# Substitutions in a minibinder against PqqD

The target is pyrroloquinoline quinone biosynthesis protein PqqD from unclassified Elusimicrobiota.

Target sequence: MLRIKRDLAYRRIAEELFIVDAAKSELHELNGPAAVIWEGIASGKNGPGIISDIVSEFEVDEKTARADLAEFTEELLRQGLLTNANS

Starting binder sequence: SLDWEARVYIEEAEELMKDPKLTEDDKFIALLIAMVFELYLPKQKLSEEDLKEFLRMSKEMIKFIKEGKLEDNLEEFKKFLQFAWRALKIMR

Here is the predicted structure of the unmutated complex.
Amino acid sequence: MLRIKRDLAYRRIAEELFIVDAAKSELHELNGPAAVIWEGIASGKNGPGIISDIVSEFEVDEKTARADLAEFTEELLRQGLLTNANS
Amino acid sequence: SLDWEARVYIEEAEELMKDPKLTEDDKFIALLIAMVFELYLPKQKLSEEDLKEFLRMSKEMIKFIKEGKLEDNLEEFKKFLQFAWRALKIMR
Repeated sequence: MLRIKRDLAYRRIAEELFIVDAAKSELHELNGPAAVIWEGIASGKNGPGIISDIVSEFEVDEKTARADLAEFTEELLRQGLLTNANS
Repeated sequence: SLDWEARVYIEEAEELMKDPKLTEDDKFIALLIAMVFELYLPKQKLSEEDLKEFLRMSKEMIKFIKEGKLEDNLEEFKKFLQFAWRALKIMR
């Protein structure tokens, strides 16, 4: 199960989402589908719900939204902003 | 000196973060001001021009926080965040 890393501060301003990791003195900027994916995971949405949000907001087909979800989720995991709690 | 000014803004930002009347956005900005200057002081990796610009932006943000006008100045807030993001990448 994917979840956001603990103790992050984050804030959406217009189309960008900014994430502060105070322990590492890092600031990250997410936009487009990445911001929607982050907020969906942070609020407990499942994959279909996040895919629906991407399709609706960016007017892309479901195939594109699934690819975006997979790509940006893996990137957020690589950056250490998401964790995979159940393998 | 510019380094002295940076220390002043760290102290002011830390006091702002203690203020329970401030919004989460206000505290988010105060956190970033302290973080950037605390990283800058030991590393000295920002140019004088960039340091001056971040000092100016920090003063502007603190003004908006104290006047309760941050939501009226979201473009400047966004510019501040983007500058802070680049500054932190440079210093890492």

All structures and outcomes here are computed predictions, with no experimental confirmation.

## R92N

Q: Is R92N predicted to bring a gain, a loss or no change?

A: A gain. R92, the binder's last residue, sits in a loop and makes no lasting contact with the target. The shorter, neutral asparagine forms a hydrogen bond to the backbone of target S25, which probably secures this end of the chain. Some packing fades elsewhere, against target R11, F18 and H28, but R92N is carried forward.

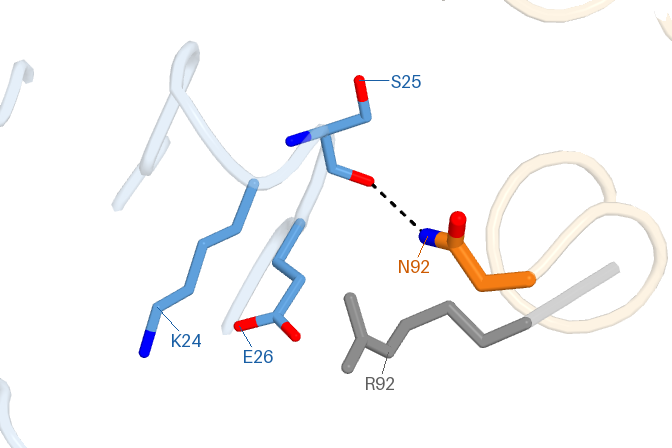
R92N beside target K24, S25 and E26, with the old side chain in gray, the new one in orange and target residues in blue. Only one of the repeated predictions is pictured each time, with dashes for its possible hydrogen bonds; the text goes by what most predictions agree on, which may be fewer bonds.

## K78R

Q: Does K78R strengthen predicted binding to the target?

A: No, predicted binding stays about the same. K78, on binder helix 4, forms a salt bridge with target E16. Arginine keeps that bridge and also rests against target I13. Elsewhere, binder Q82 gains a hydrogen bond to target E16, while binder E24 loses contact with target R11. These shifts may offset one another, and lysine stays.

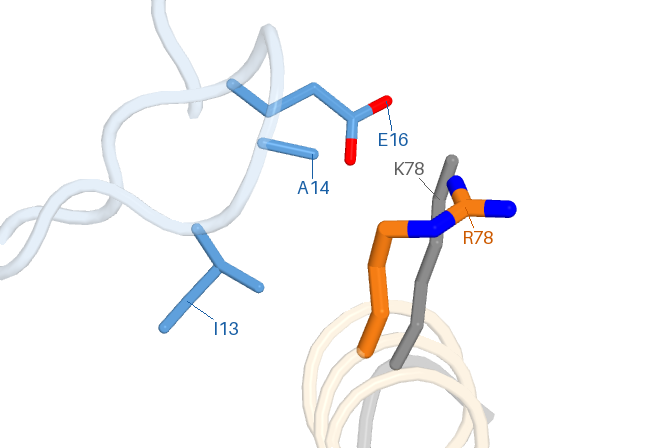
K78R with target I13, A14 and E16.

## E24S

Q: What is the verdict on E24S: tighter, looser or the same predicted binding?

A: Looser. In the best design so far, E24 on helix 2 lies against target R11. With serine, the binder cannot be placed reliably on the target, so there are no new contacts to inspect. A long, negatively charged side chain plausibly suits the positive arginine better than a short, neutral one.

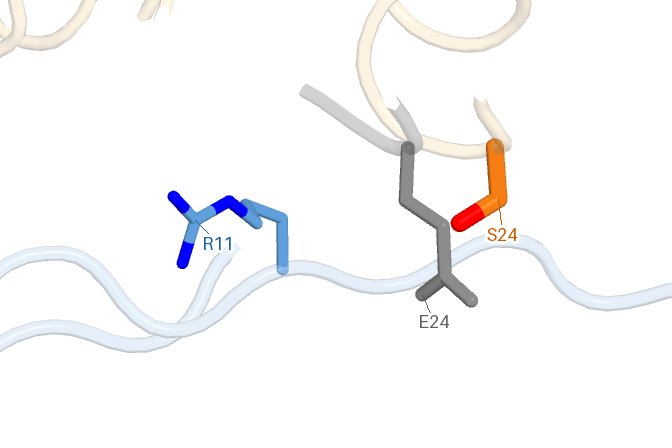
E24S with target R11.

## L32A/M35Q

Q: Gain, loss or no change in the prediction for L32A/M35Q?

A: A loss. On binder helix 2, L32 covers target V20 and L27, while M35 meets target V20, A22 and S25. The variant has no dependable modelled arrangement. Alanine removes nonpolar bulk and glutamine adds polarity, so the pair probably covers this hydrophobic patch less well, although their separate effects are unknown.

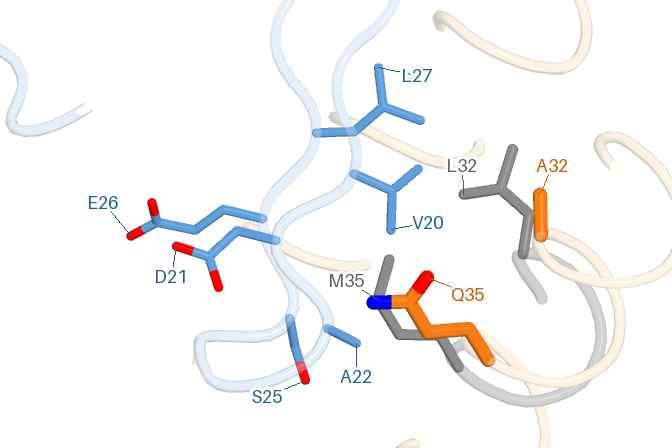
L32A/M35Q with target residues including V20, A22, S25 and L27.

## E24S/L31P

Q: Is E24S/L31P expected to strengthen binding?

A: No, predicted binding gets weaker. Beforehand, binder E24 contacts target R11 and binder L31 contacts target V20. Afterwards, the binder's placement is uncertain. Proline lacks the backbone NH needed for helical hydrogen bonding and may distort helix 2, but E24S is already unfavorable alone, so the proline's share is unclear.

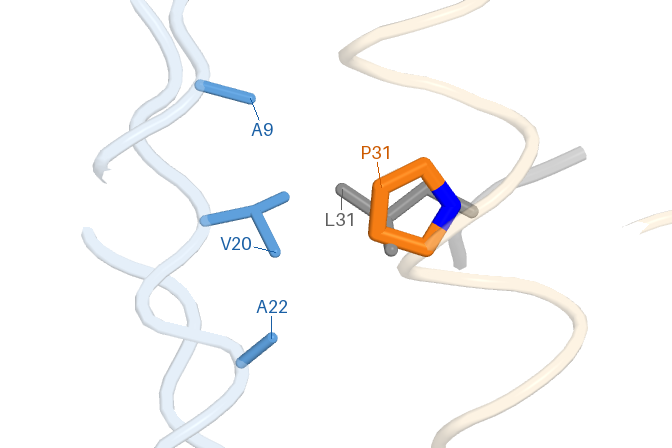
L31P with target A9, V20 and A22.

## M35Y/K78N

Q: Does M35Y/K78N give tighter, looser or the same modelled binding?

A: Much looser. Binder M35 normally fits against target V20, A22 and S25, and binder K78 pairs with target E16. No trustworthy complex emerges for the variant. A rigid tyrosine ring may fit poorly where flexible methionine sits, and asparagine cannot form a salt bridge, but neither substitution is tested alone.

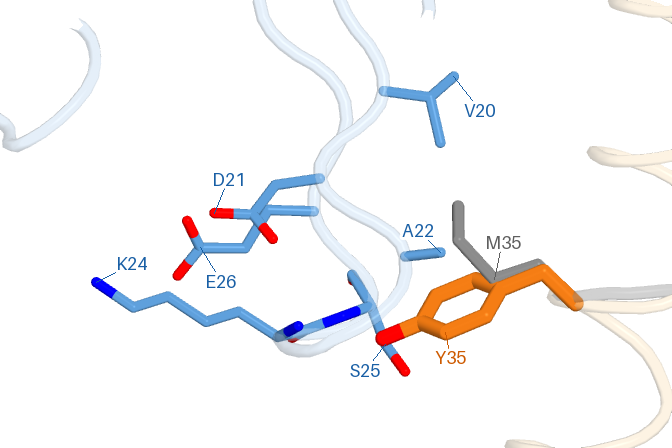
M35Y laid onto the earlier design's pose, near target V20, A22 and S25.

## W85R/A87L

Q: Does the prediction show a gain, a loss or no change for W85R/A87L?

A: A large gain. On binder helix 4, W85 touches only target L27. Arginine lies along target L27, H28 and E29 and forms a hydrogen bond to the L27 backbone. Its long stem and hydrogen-donating tip seem well suited to this strand. Binder Q82 also gains packing against target F18 and a hydrogen bond to target E29, and binder N92 adds a bond to the backbone of target K24.

Binder position 87 has no persistent target contact with either side chain. The contacts thus point toward arginine, though an indirect contribution from leucine cannot be excluded. Both substitutions are carried forward.

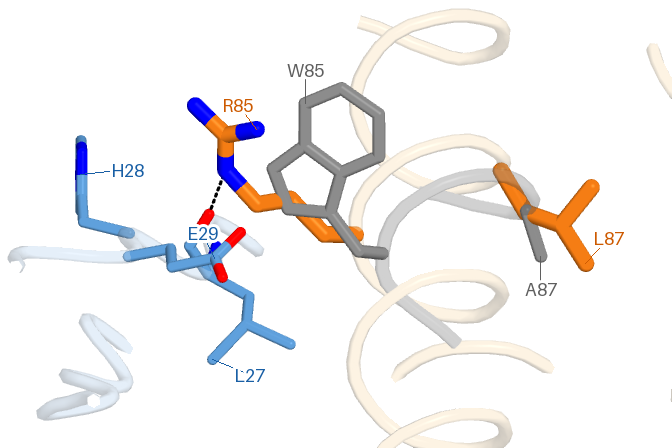
W85R/A87L with target L27, H28 and E29.

## N92D

Q: Does N92D strengthen the binder's predicted hold on the target?

A: No, the predicted hold weakens. Binder N92 forms hydrogen bonds to the backbone of target K24 and S25, whereas aspartate keeps no stable contact. The two are nearly the same size, but a charged aspartate side chain cannot donate hydrogen bonds. This suggests that the amide NH2 is what the site favors.

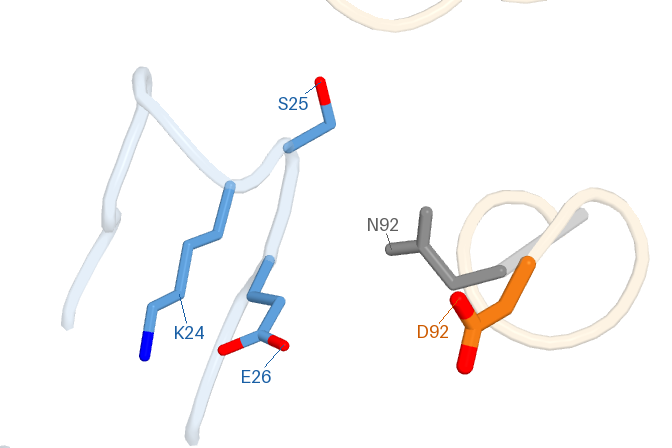
N92D with target K24, S25 and E26.

## L39W/L81F

Q: Tighter, looser or the same: what is predicted for L39W/L81F?

A: Looser. Binder position 39, on helix 2, touches target S25 with either side chain. On helix 4, L81 sits against target I13 and F18. Phenylalanine keeps F18 but trades I13 for target L27, H28 and E29. Other contacts appear too, yet binder L31 and L32 both leave target V20. The larger rings may shift how the helices sit, so that new contacts come at the cost of useful ones.

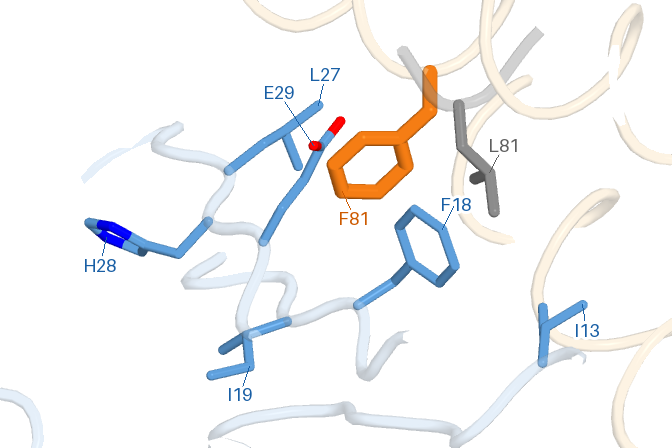
L81F with target residues including I13, F18, L27, H28 and E29.

## K78G/L88M

Q: Is K78G/L88M a computed gain, a loss or no change?

A: A large loss. Both positions lie on binder helix 4. Glycine gives up the salt bridge to target E16, while methionine keeps leucine's contact with target S25 and adds E26. Binder R85 and N92 lose their hydrogen bonds to the backbone of target L27 and K24, respectively, and new salt bridges to target R11 and E29 do not make up the difference. Glycine may destabilize the helix, though the effects of the two substitutions cannot be separated.

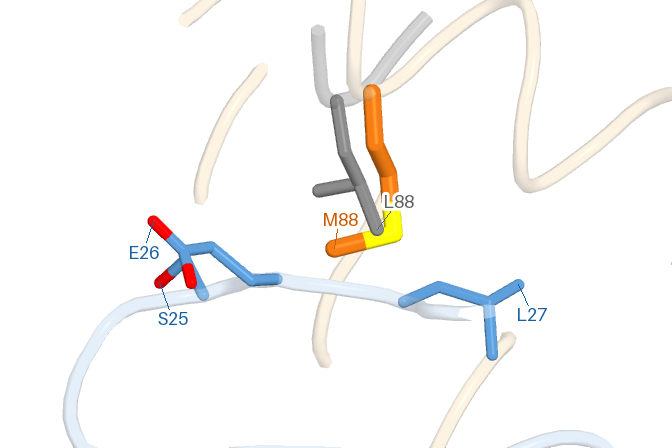
L88M with target S25, E26 and L27.

## L81M

Q: Does L81M strengthen modelled binding?

A: No, modelled binding gets weaker. Methionine retains the binder leucine's contacts with target I13 and F18 and also reaches target L27, so the contacts do not explain the loss. One possibility is that the more flexible side chain costs more to hold in place.

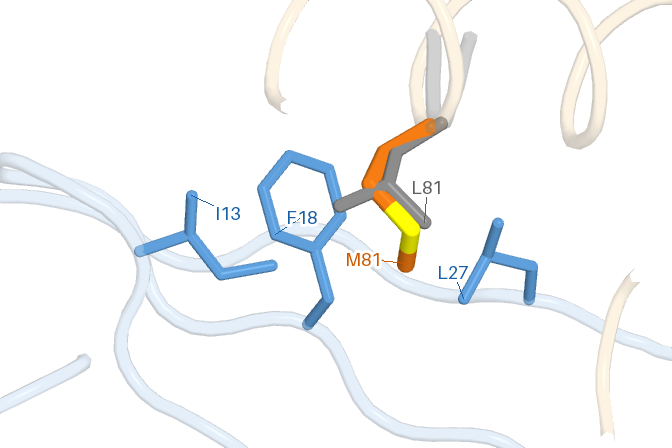
L81M with target I13, F18 and L27.

## A84W

Q: What is the predicted verdict on A84W: tighter, looser or the same binding?

A: Much looser. A84, on binder helix 4, only grazes target L27. Tryptophan makes fuller contact there, but binder L32, L39 and L81 lose their packing against target L27, S25 and I13, respectively. The bulky ring probably acts as a wedge where there is room for only a small residue.

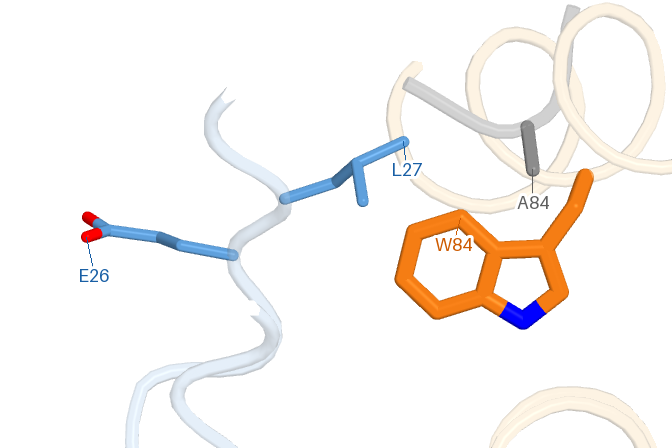
A84W with target E26 and L27.

## R85A

Q: Should a gain, a loss or no change be expected from R85A?

A: A loss is expected. Alanine still touches target L27, but it gives up binder R85's hydrogen bond to that residue's backbone and its contacts with target H28 and E29. Since binder L87 is unchanged, this variant supports a contribution from the arginine itself.

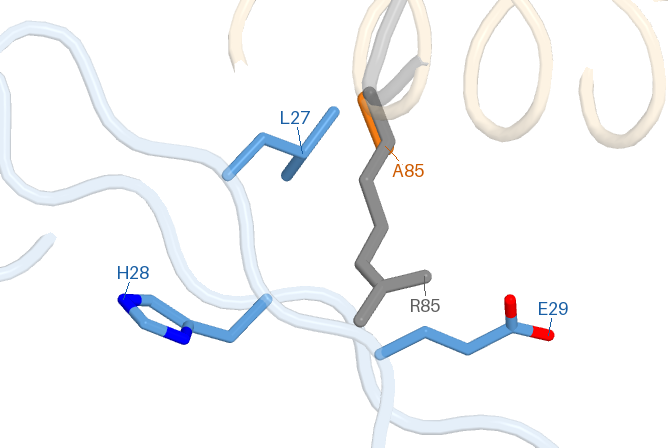
R85A with target L27, H28 and E29.

## F28R/L88K

Q: Is F28R/L88K predicted to strengthen binding?

A: No, predicted binding gets far weaker. F28, on binder helix 2, spreads across target A9, Y10, R11, F18 and V20, while binder L88 touches target S25. The variant cannot be positioned with confidence. Arginine would put a positive charge on a largely nonpolar patch beside target R11, a likely mismatch, although the lysine may contribute too.

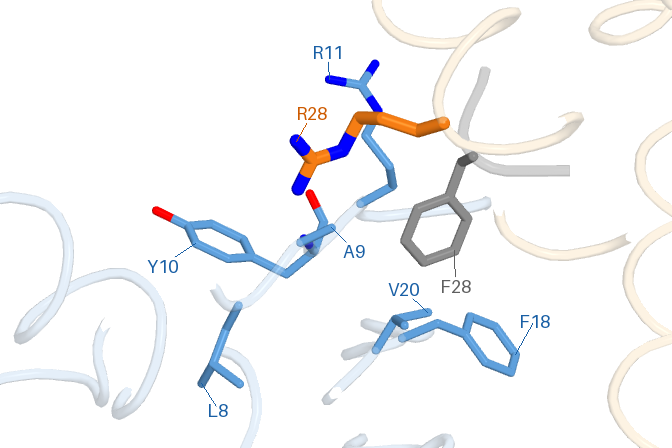
F28R laid onto the earlier design's pose, near target A9, Y10, R11, F18 and V20.

## R85H

Q: With R85H, is computed binding tighter, looser or the same?

A: Looser. Histidine preserves binder R85's packing against target L27 and the hydrogen bond to its backbone, but no longer meets target H28 or E29. Binder N92 also loses its bond to target K24. The L27 hydrogen bond alone seems insufficient, and arginine's reach or charge probably matters as well.

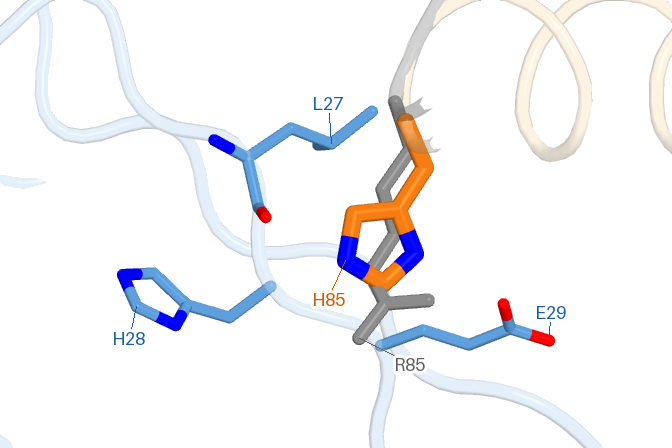
R85H with target L27, H28 and E29.

## F77A

Q: Gain, loss or no change in predicted binding from F77A?

A: A gain. F77, on binder helix 4, rests against target I13, which alanine only brushes. Binder D25 now reaches I13, and binder L74 and K78 meet target A14. Removing the ring may let these neighbors settle closer. The gain comes despite the loss of the salt bridge from binder K78 to target E16 and of some packing against target A22 and E29. F77A is carried forward.

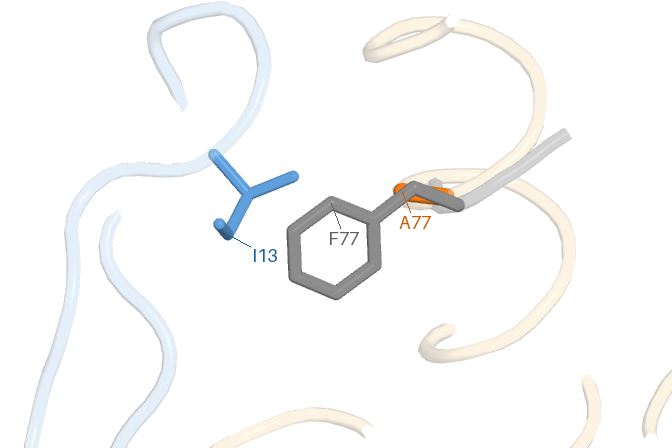
F77A with target I13.

## L81W

Q: Does L81W strengthen binding in the prediction?

A: No, predicted binding becomes much weaker. In the best design so far, L81 contacts target I13, F18 and L27. Tryptophan keeps F18 and L27 but loses I13, and binder D25, L74 and K78 lose their packing against target I13, A14 and E16, respectively. The ring may pry this side of the interface open, outweighing new contacts from binder M35 and a salt bridge between binder R85 and target E29.

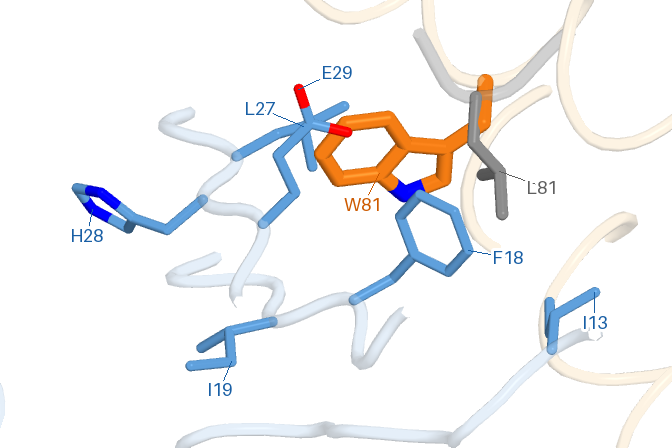
L81W with target residues including I13, F18 and L27.

## The final design and what the predictions favor

The best design overall carries F77A/W85R/A87L/R92N. Its predicted binding is far better than that of the starting design, and its interface is modelled with confidence.

Final binder sequence: SLDWEARVYIEEAEELMKDPKLTEDDKFIALLIAMVFELYLPKQKLSEEDLKEFLRMSKEMIKFIKEGKLEDNLEEAKKFLQFARRLLKIMN

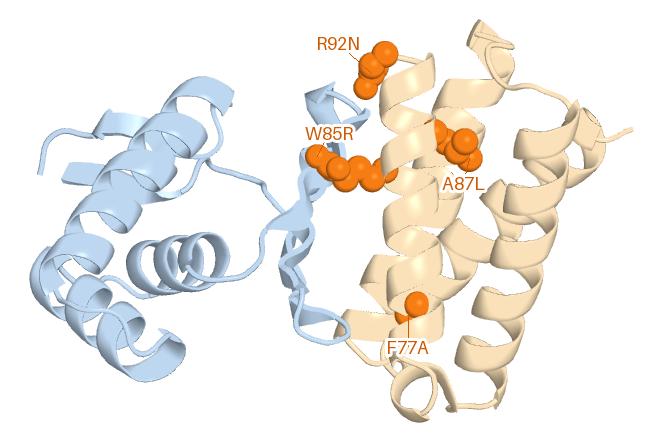
The final complex, with the target in pale blue, the binder in pale orange and the side chains of F77A/W85R/A87L/R92N as orange spheres.

The predictions favor a nonpolar binder face, formed by helices 2 and 4, over target I13, F18, V20 and L27. On the binder, aromatic F28 covers a broad patch, supported by L31, L32 and M35, although these four are changed only in double substitutions. At position 81, leucine fares better than methionine or tryptophan, and alanine is preferred to the large rings compared at 77 and 84.

Around that core, the predictions favor hydrogen bond donors that reach the target's backbone: a long arginine at binder position 85 for target L27, and a neutral asparagine at 92 for target K24 and S25. Acidic binder residues E24 and D25 meet target R11, and binder Q82 bonds to target E29. Binder position 78 accepts lysine or arginine, and its salt bridge appears dispensable.

The predictions argue against tryptophan at binder positions 81 and 84, shorter side chains at 24 and 85, and a negative charge at 92. Less directly, they also disfavor polar or charged residues in the nonpolar core and proline or glycine in the contacting helices.